An antibody Fv against an Lrp/AsnC ligand binding domain

A proline, set in a short loop with a glycine and a serine just before it, is the landmark of this site on an Lrp/AsnC ligand binding domain-containing protein from Actinomycetota. The binder is an antibody Fv, numbered sequentially along each chain. All structures and outcomes here are computed, and none has been confirmed by experiment.

Target: MVQAYILIQTEVGKAAAVAAEIAGSPGVLSAEDVTGPYDVIVRAEAENVDQLGKMVTSRIQETEGITRTLTCPVVHL

Starting design: VH: QVQLQQSGPELVKPGASVKISCKASGYNFIKDWLSWVKQRPGEGPEWIGRILPEYDITSSTGKFKDKATLTADKSSNTAYIHLSSLTSEDSAVYFCARIDKNPSLDYWGQGTTLTVSS VL: DIQMTQSPASLSASVGEAVTITCRLSENTDSYLAWYQQKQGKSPQLLVYRASNLEEGVPSRFSGSGSGTQFSLKINSLQPEDFGTYYCQHAWLSTFTFGGGTKLEIK

Computed backbone of the complex, before any changes:
């Protein structure tokens, strides 16, 4: 299993709805609307990096109101 | 105890519309996803879509986007599926089911039989 | 769209035997696969979630396994109450997809 934080910018006024929609997805551990330069922070897991990438890409395509994402994989050093 | 209680059987004519209800109790209806499933006689279940009552967010498969409309009444903890322009292909049992965090469909309504005949 | 192939379509076995039902996906979308039992005239009931986790109250003779594109439900020591139809179900993003079902008849 790999984990990542996904930082999401949304259209104005859409953060809470985007967070709630994403929270219902398989592999999403949490999704919270936040203040700051990003609007939603997601913690997610997948079997491997390729599956994580598929989930993020497909989520962007499926969810209305997302304008930008930044994926930060968790490292174990 | 989670319960999903559906409205009774419907007999309707082709071209009509119908609204099936699913009343939830024993969990936080407003914050949890609820789904609808169609099952024709002798066939497997077919996923229709889901609703999150808190934000009135819905999604459905392309097959059902023009057939089914999902709504919820937060004050009565009741979800609805509205089916329009009915044909004999719409004759089936319709279930509501809660989506848990796993995700899976952990609690199901008893089903509502819809019969469309002339 | 994820295609699901469930096999066999029907199966007969005797009480006390073990059976295995399989579900194959057209592509790997992690292990978010569930198994349901449906008795005639009743709603489906959840048996297994996330491929291998037994739902509370389900007898330990049921077990799920698999990952990637191939998953199995095994029933050890069949009991008379185990007859019915079994469905696999996969979750991807906001969509659930069911397999075609396996009808299990007890001899």
């Amino acid at each position: 299993m790999v984990q990542a934080y996904i930082l999401i910018q949304t259209e104005v006024g859409k953060a809470a709805a985007v967070a709630a929609e994403i929270a219902g997805s398989p592999g999403v551990l949490s999704a919270e609307d936040v203040t700051g330069p990003y609007d939603v922070i997601v913690r997610a897991e997948a079997e491997n990096v390729d599956q994580l990438g598929k989930m993020v890409t497909s989520r962007i395509q499926e969810t209305e109101g997302i304008t930008r994402t930044l994926t930060c994989p968790v490292v174990h050093l | 105890q989670v319960q999903l209680q559906q409205s009774g059987p419907e007999l309707v004519k082709p071209g009509a519309s119908v609204k099936i209800s699913c009343k939830a109790s024993g969990y936080n209806f407003i914050k949890d996803w609820l789904s609808w499933v169609k099952q024709r006689p002798g066939e497997g279940p077919e996923w229709i879509g889901r609703i999150l009552p808190e934000y009135d967010i819905t999604s459905s498969t392309g097959k059902f986007k023009d057939k089914a409309t999902l709504t919820a009444d937060k004050s009565s903890n009741t979800a609805y599926i509205h089916l329009s322009s009915l044909t004999s292909e719409d004759s089936a049992v319709y279930f509501c089911a809660r989506i848990d965090k796993n995700p899976s469909l952990d609690y199901w309504g008893q089903g509502t039989t819809l019969t469309v005949s002339s | 769209d994820i295609q699901m192939t469930q096999s066999p379509a029907s199966l007969s076995a005797s009480v006390g035997e073990a059976v295995t039902i399989t579900c194959r996906l057209s592509e790997n979308t992690d292990s978010y696969l569930a198994w349901y039992q449906q008795k005639q005239g009743k709603s489906p009931q959840l048996l297994v979630y996330r491929a291998s986790n037994l739902e509370e109250g389900v007898p330990s003779r049921f077990s799920g396994s698999g990952s990637g594109t191939q998953f199995s439900l095994k029933i050890n020591s069949l009991q008379p109450e185990d007859f019915g139809t079994y469905y696999c179900q996969h979750a991807w993003l906001s969509t659930f997809t069911f397999g075609g079902g396996t009808k299990l008849e007890i001899k």

In the starting model, the heavy chain covers the target helix running from A16 to G24. The light chain reaches the E47 loop and the helix from Q51 onward, and both chains meet at target P26. Each candidate is compared with the reference, the best design so far, beginning with the starting design.

Light-chain Y32Q, in CDR-L1, greatly weakens predicted binding. The tyrosine rests against target P26 and G27 and hydrogen-bonds to the G27 backbone. With glutamine, no reliable complex emerges. Glutamine can form hydrogen bonds too, so the missing feature is probably the ring, a good partner for proline.

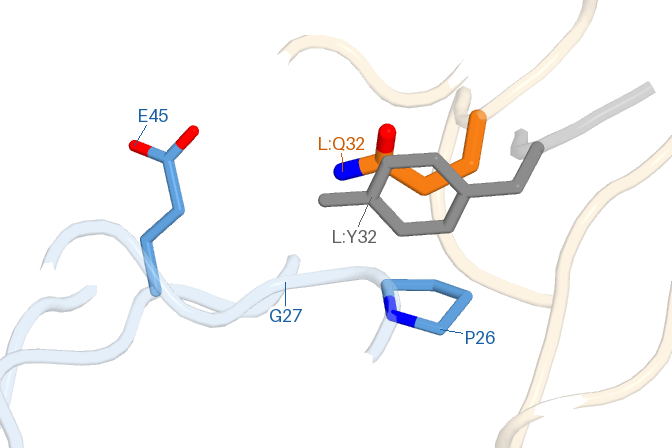
Light-chain Y32Q near target P26, G27 and E45, with the old side chain gray, the new one orange and target residues blue. The close-ups each come from a single predicted structure, whose polar contacts are dashed; the text counts only contacts that most of the models share.

Introduced together, light-chain R50M and A91P produce a large loss in predicted binding. R50, in CDR-L2, forms a salt bridge with target E45, while A91, in CDR-L3, only grazes P26. The candidate cannot be placed with confidence. Either the lost charge or a proline constraining the loop could be responsible.

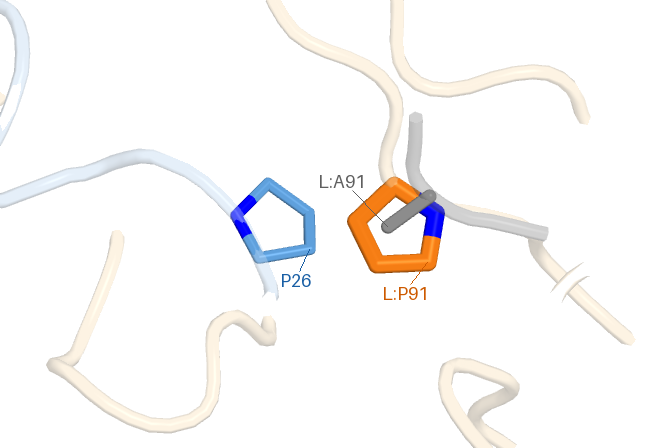
Light-chain A91P beside target P26.

If light-chain D30N is introduced, the predicted verdict is improvement. The CDR-L1 aspartate hydrogen-bonds to the backbone of target E47 but sits near that residue's negative charge. Asparagine keeps the bond, removes the like charge and adds contact with A46. Relief of repulsion may help, though CDR-L3 contacts also shift: light-chain W92 trades target K54 for P26 and Q51, and light-chain L93 and S94 leave E62. This candidate becomes the reference.

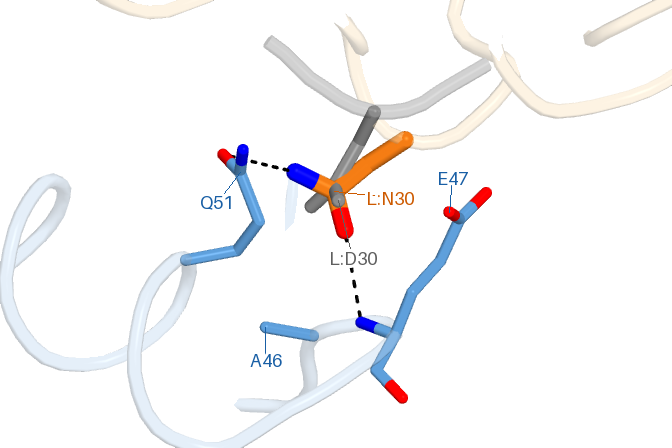
Light-chain D30N with target A46, E47 and Q51.

Next to the reference, the light-chain S94D candidate is predicted to bind better. The CDR-L3 serine, by now hydrogen-bonded to target R59, gives way to an aspartate that forms a salt bridge with R59 and a hydrogen bond to S25. Pairing the arginine's charge plausibly explains the gain. S94D is carried forward.

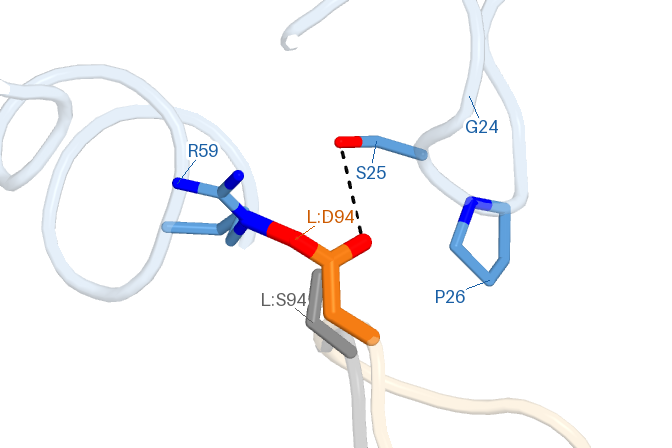
Light-chain S94D with target G24, S25, P26 and R59.

The binder with light-chain L93E falls far short of the reference in the prediction. The leucine lies loosely by target K54, M55, S58 and R59. Glutamate touches R59 without forming a salt bridge. The contacts do not explain so large a drop, though a charge may be poorly accommodated near M55.

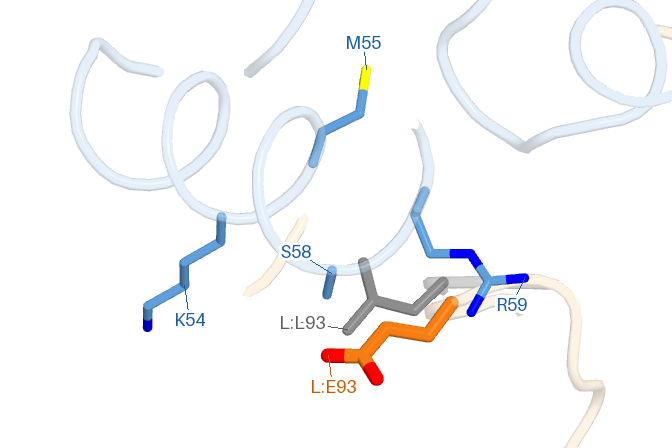
Light-chain L93E with target K54, M55, S58 and R59.

Heavy-chain W33L, in CDR-H1, sharply weakens modelled binding. Tryptophan spans target E21 and G24, whereas leucine reaches only G24. A broad ring likely covers this stretch of helix in a way the smaller side chain cannot.

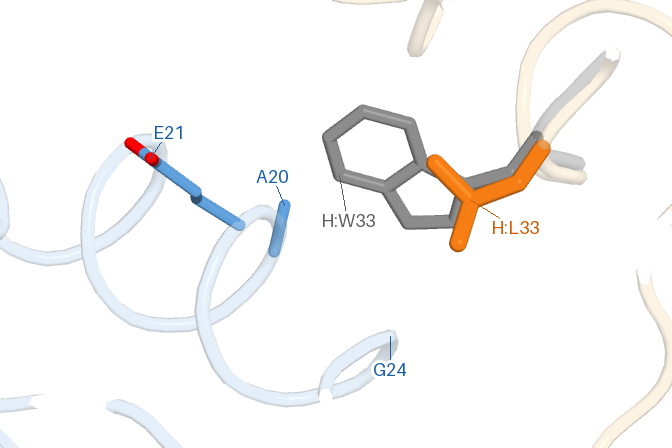
Heavy-chain W33L with target A20, E21 and G24.

Made together in CDR-H2, heavy-chain R50T and Y55S bring a large predicted loss. The arginine hydrogen-bonds to the backbone of target G24, and the tyrosine lies across A16, A17 and A20. Both replacements are much shorter, and the model finds no dependable binding arrangement. Their separate effects cannot be read from this pair.

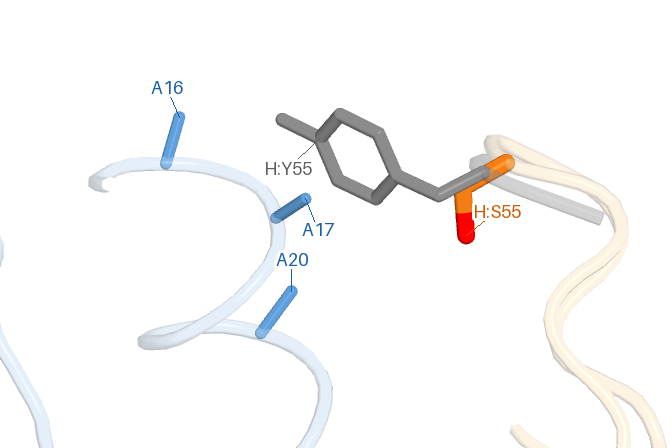
Heavy-chain Y55S, laid onto the earlier design's pose, with target A16, A17 and A20.

With heavy-chain Y55N alone, the computed verdict is severe impairment. The position of the binder again becomes uncertain. The target alanines that the tyrosine covers form a low, nonpolar patch, whose methyl groups offer a small amide nothing to hydrogen-bond with.

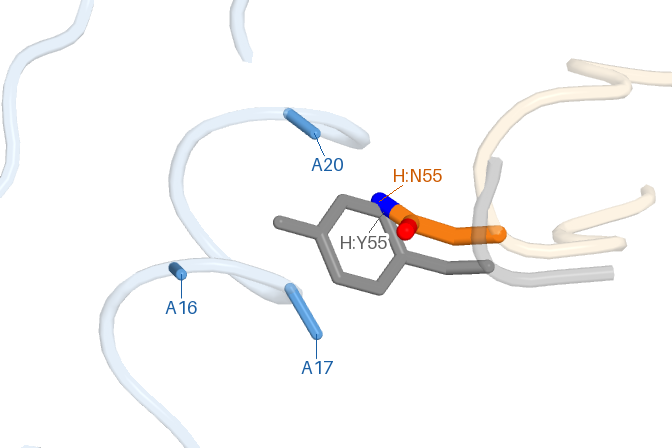
Heavy-chain Y55N with target A16, A17 and A20.

Compared with the reference, the heavy-chain Y55K candidate is expected to bind far worse. It too lacks a credible docked structure. Lysine is long but narrow and charged, which suggests that the alanine patch needs nonpolar area as well as reach.

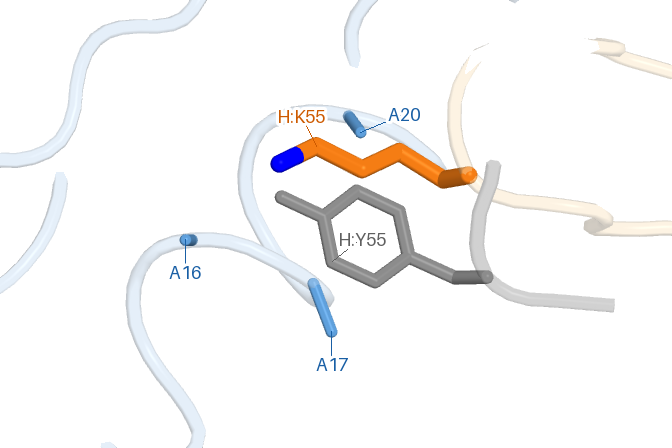
Heavy-chain Y55K with target A16, A17 and A20.

The binder with heavy-chain R50F is predicted to underperform the reference by a wide margin. Phenylalanine removes a positive charge near target R59, but it cannot hydrogen-bond to the G24 backbone, and no trustworthy complex results. That bond, at the end of a helix where carbonyls are exposed, seems to outweigh any repulsion.

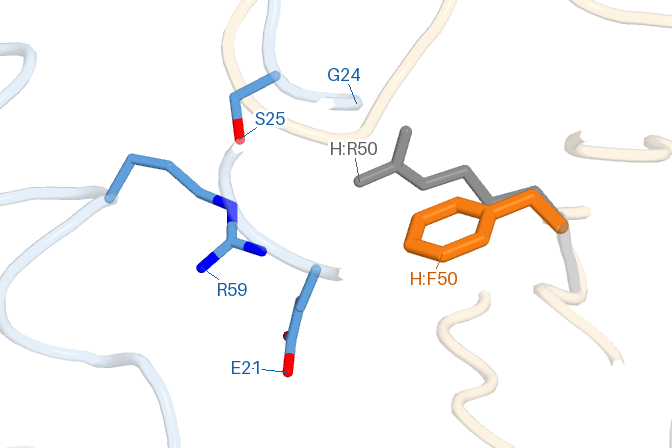
Heavy-chain R50F, laid onto the earlier design's pose, with target E21, G24, S25 and R59.

Heavy-chain P103F, in CDR-H3, strengthens predicted binding. The binder's proline touches only target P26, while phenylalanine extends over G24, S25 and P26. The small residues of this loop probably leave room for a ring to lie close to the backbone. P103F joins the reference.

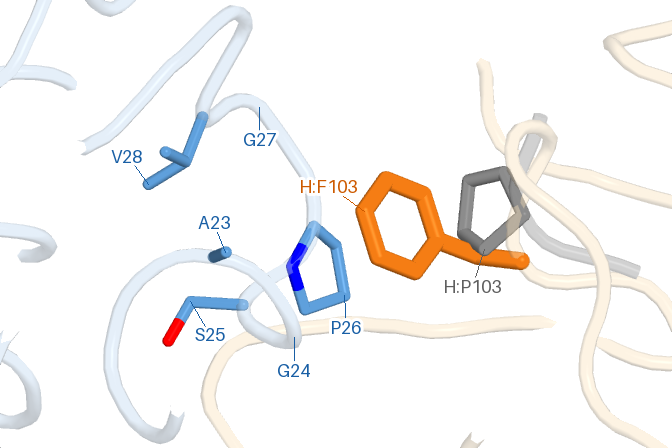
Heavy-chain P103F with target G24, S25, P26 and their neighbors.

Introduced into the reference, light-chain N30R produces a loss in predicted binding. The asparagine by now only brushes target P26 and E47. Arginine forms salt bridges with E45 and E47 and reaches M1 and A46. However, CDR-L1 contacts rearrange, gaining some hydrogen bonds but losing those from the light-chain N28 backbone to target Q51 and from light-chain S31 to target E47. Exposed salt bridges may not repay that disturbance.

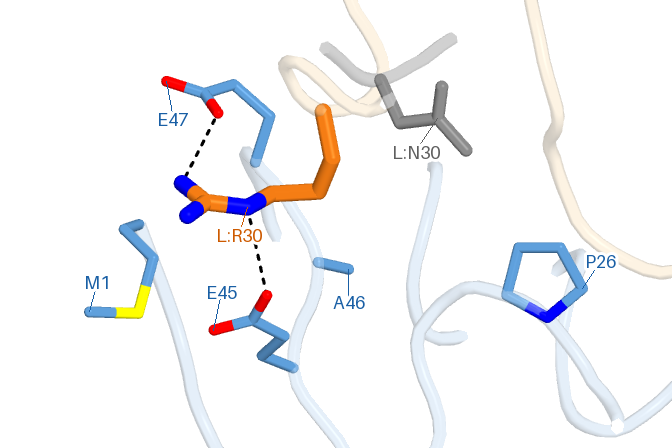
Light-chain N30R with target M1, P26, E45, A46 and E47.

If light-chain T29V and N30D are introduced together, the modelled verdict is improvement. Valine, like the threonine before it, makes little contact with the target. The restored aspartate hydrogen-bonds to target Q51 and the E47 backbone despite the nearby like charge, and the light-chain N28 side chain gains bonds to both residues. A few contacts go, including the salt bridge from light-chain E27 to target K54. The loop may sit better overall, but neither substitution can be credited alone. Both are carried forward, replacing the earlier D30N.

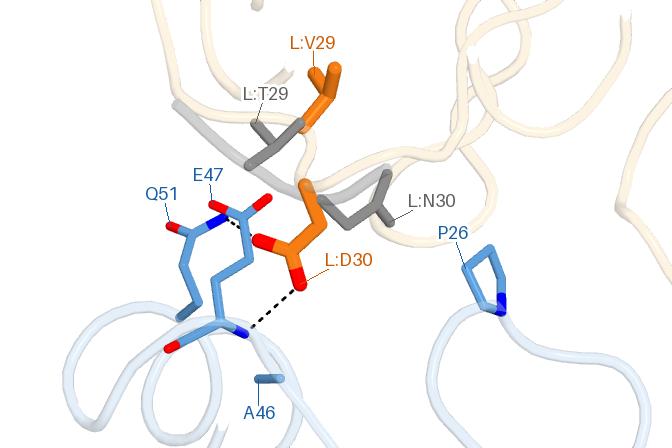
Light-chain T29V and N30D with target P26, A46, E47 and Q51.

Against the reference, the candidate with heavy-chain Y55M and I57K is predicted to bind worse. Methionine keeps contact with target A17 and A20 but misses A16. Lysine touches E21, as isoleucine does, and adds a salt bridge to it, while light-chain Y32 loses some contact with target G27. Thinner coverage of the alanines would fit the other results at position 55, though the lysine may contribute to the loss.

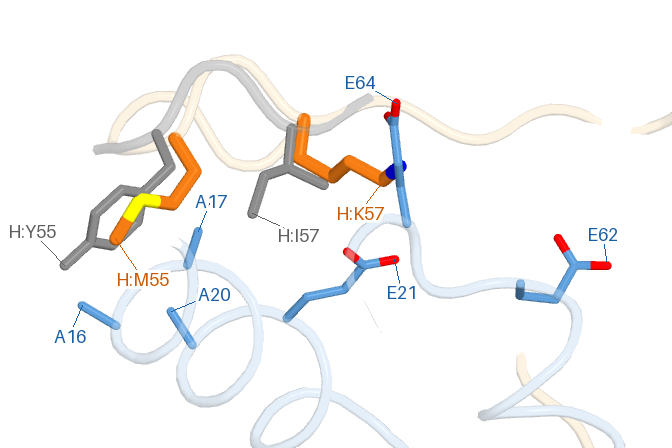
Heavy-chain Y55M and I57K with target A16, A17, A20 and E21.

The binder with heavy-chain W33F and light-chain L93K trails the reference badly in the prediction. Phenylalanine touches target G24 instead of the E21 that tryptophan covers. Lysine gives up the leucine's contact with M55 and just skims S58. Both changes echo earlier losses at these positions, but their shares cannot be separated.

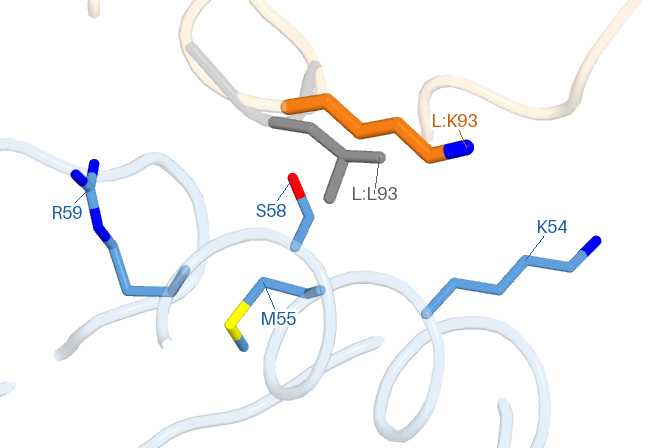
Light-chain L93K with target K54, M55, S58 and R59.

Heavy-chain R50L with light-chain D94E greatly weakens computed binding. The model cannot settle on a complex. Leucine cannot make the arginine's bond to target G24, and the longer glutamate may not fit between S25 and R59 as aspartate does. Since replacing this arginine alone is already costly, the pair says little about D94E.

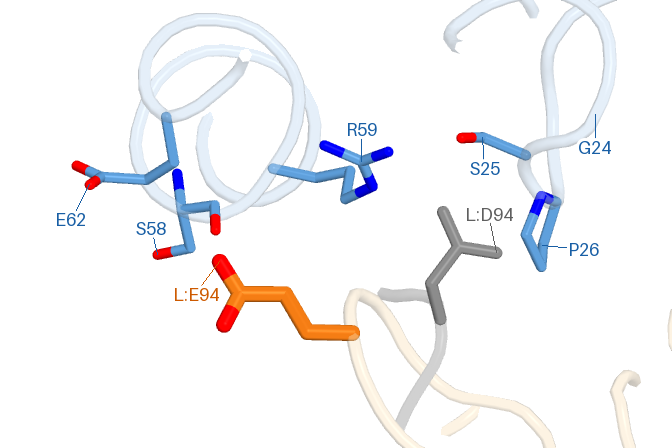
Light-chain D94E, laid onto the earlier design's pose, with target S25, R59 and nearby residues.

Placed in the reference, light-chain N28L produces a large predicted loss. The backbone hydrogen bond to target Q51 survives, but the side-chain bonds to E47 and Q51 vanish, and light-chain D30 also loses its hold on Q51. Leucine is close to asparagine in size, so the polar amide is probably what counts.

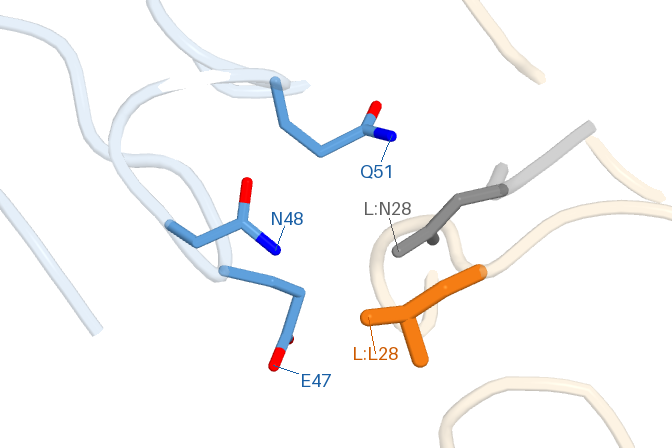
Light-chain N28L with target E47, N48 and Q51.

The best design overall is the reference established by T29V and N30D. It differs from the start by heavy-chain P103F and light-chain T29V and S94D, with light-chain position 30 back at aspartate. It is predicted to bind far better than the starting design, through a confidently modelled interface.

Final design: VH: QVQLQQSGPELVKPGASVKISCKASGYNFIKDWLSWVKQRPGEGPEWIGRILPEYDITSSTGKFKDKATLTADKSSNTAYIHLSSLTSEDSAVYFCARIDKNFSLDYWGQGTTLTVSS VL: DIQMTQSPASLSASVGEAVTITCRLSENVDSYLAWYQQKQGKSPQLLVYRASNLEEGVPSRFSGSGSGTQFSLKINSLQPEDFGTYYCQHAWLDTFTFGGGTKLEIK

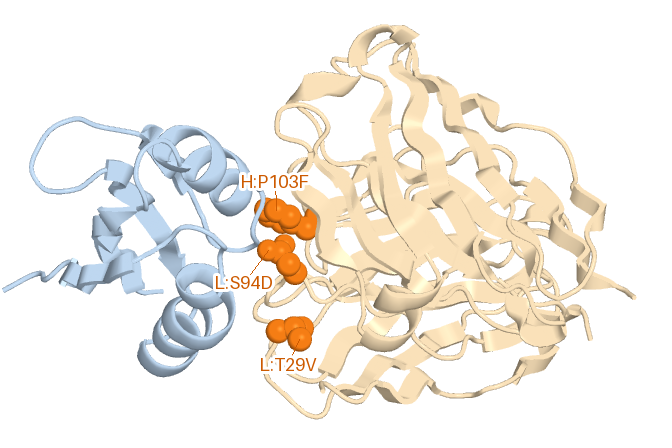
The final complex, with the target pale blue, the binder pale orange and side chains that differ from the start as orange spheres.

On this target, the predictions favor aromatic rings over the small residues of the site: heavy-chain Y55 on the alanine patch, heavy-chain F103 and light-chain Y32 around the P26 loop, and the broad heavy-chain W33 on the helix at E21. Light-chain W92 and L93 cover target M55, and leucine is preferred to a charge at position 93.

The favored polar contacts are specific. Heavy-chain R50 bonds to the target G24 backbone, light-chain D94 links target S25 and R59, and light-chain N28 engages target E47 and Q51. Light-chain position 30 suits a short polar side chain, with the choice of aspartate or asparagine apparently depending on the surrounding residues. The predictions argue against shrinking the aromatics, replacing N28 or heavy-chain R50 with nonpolar residues, and adding long charged side chains merely because an opposite charge lies nearby.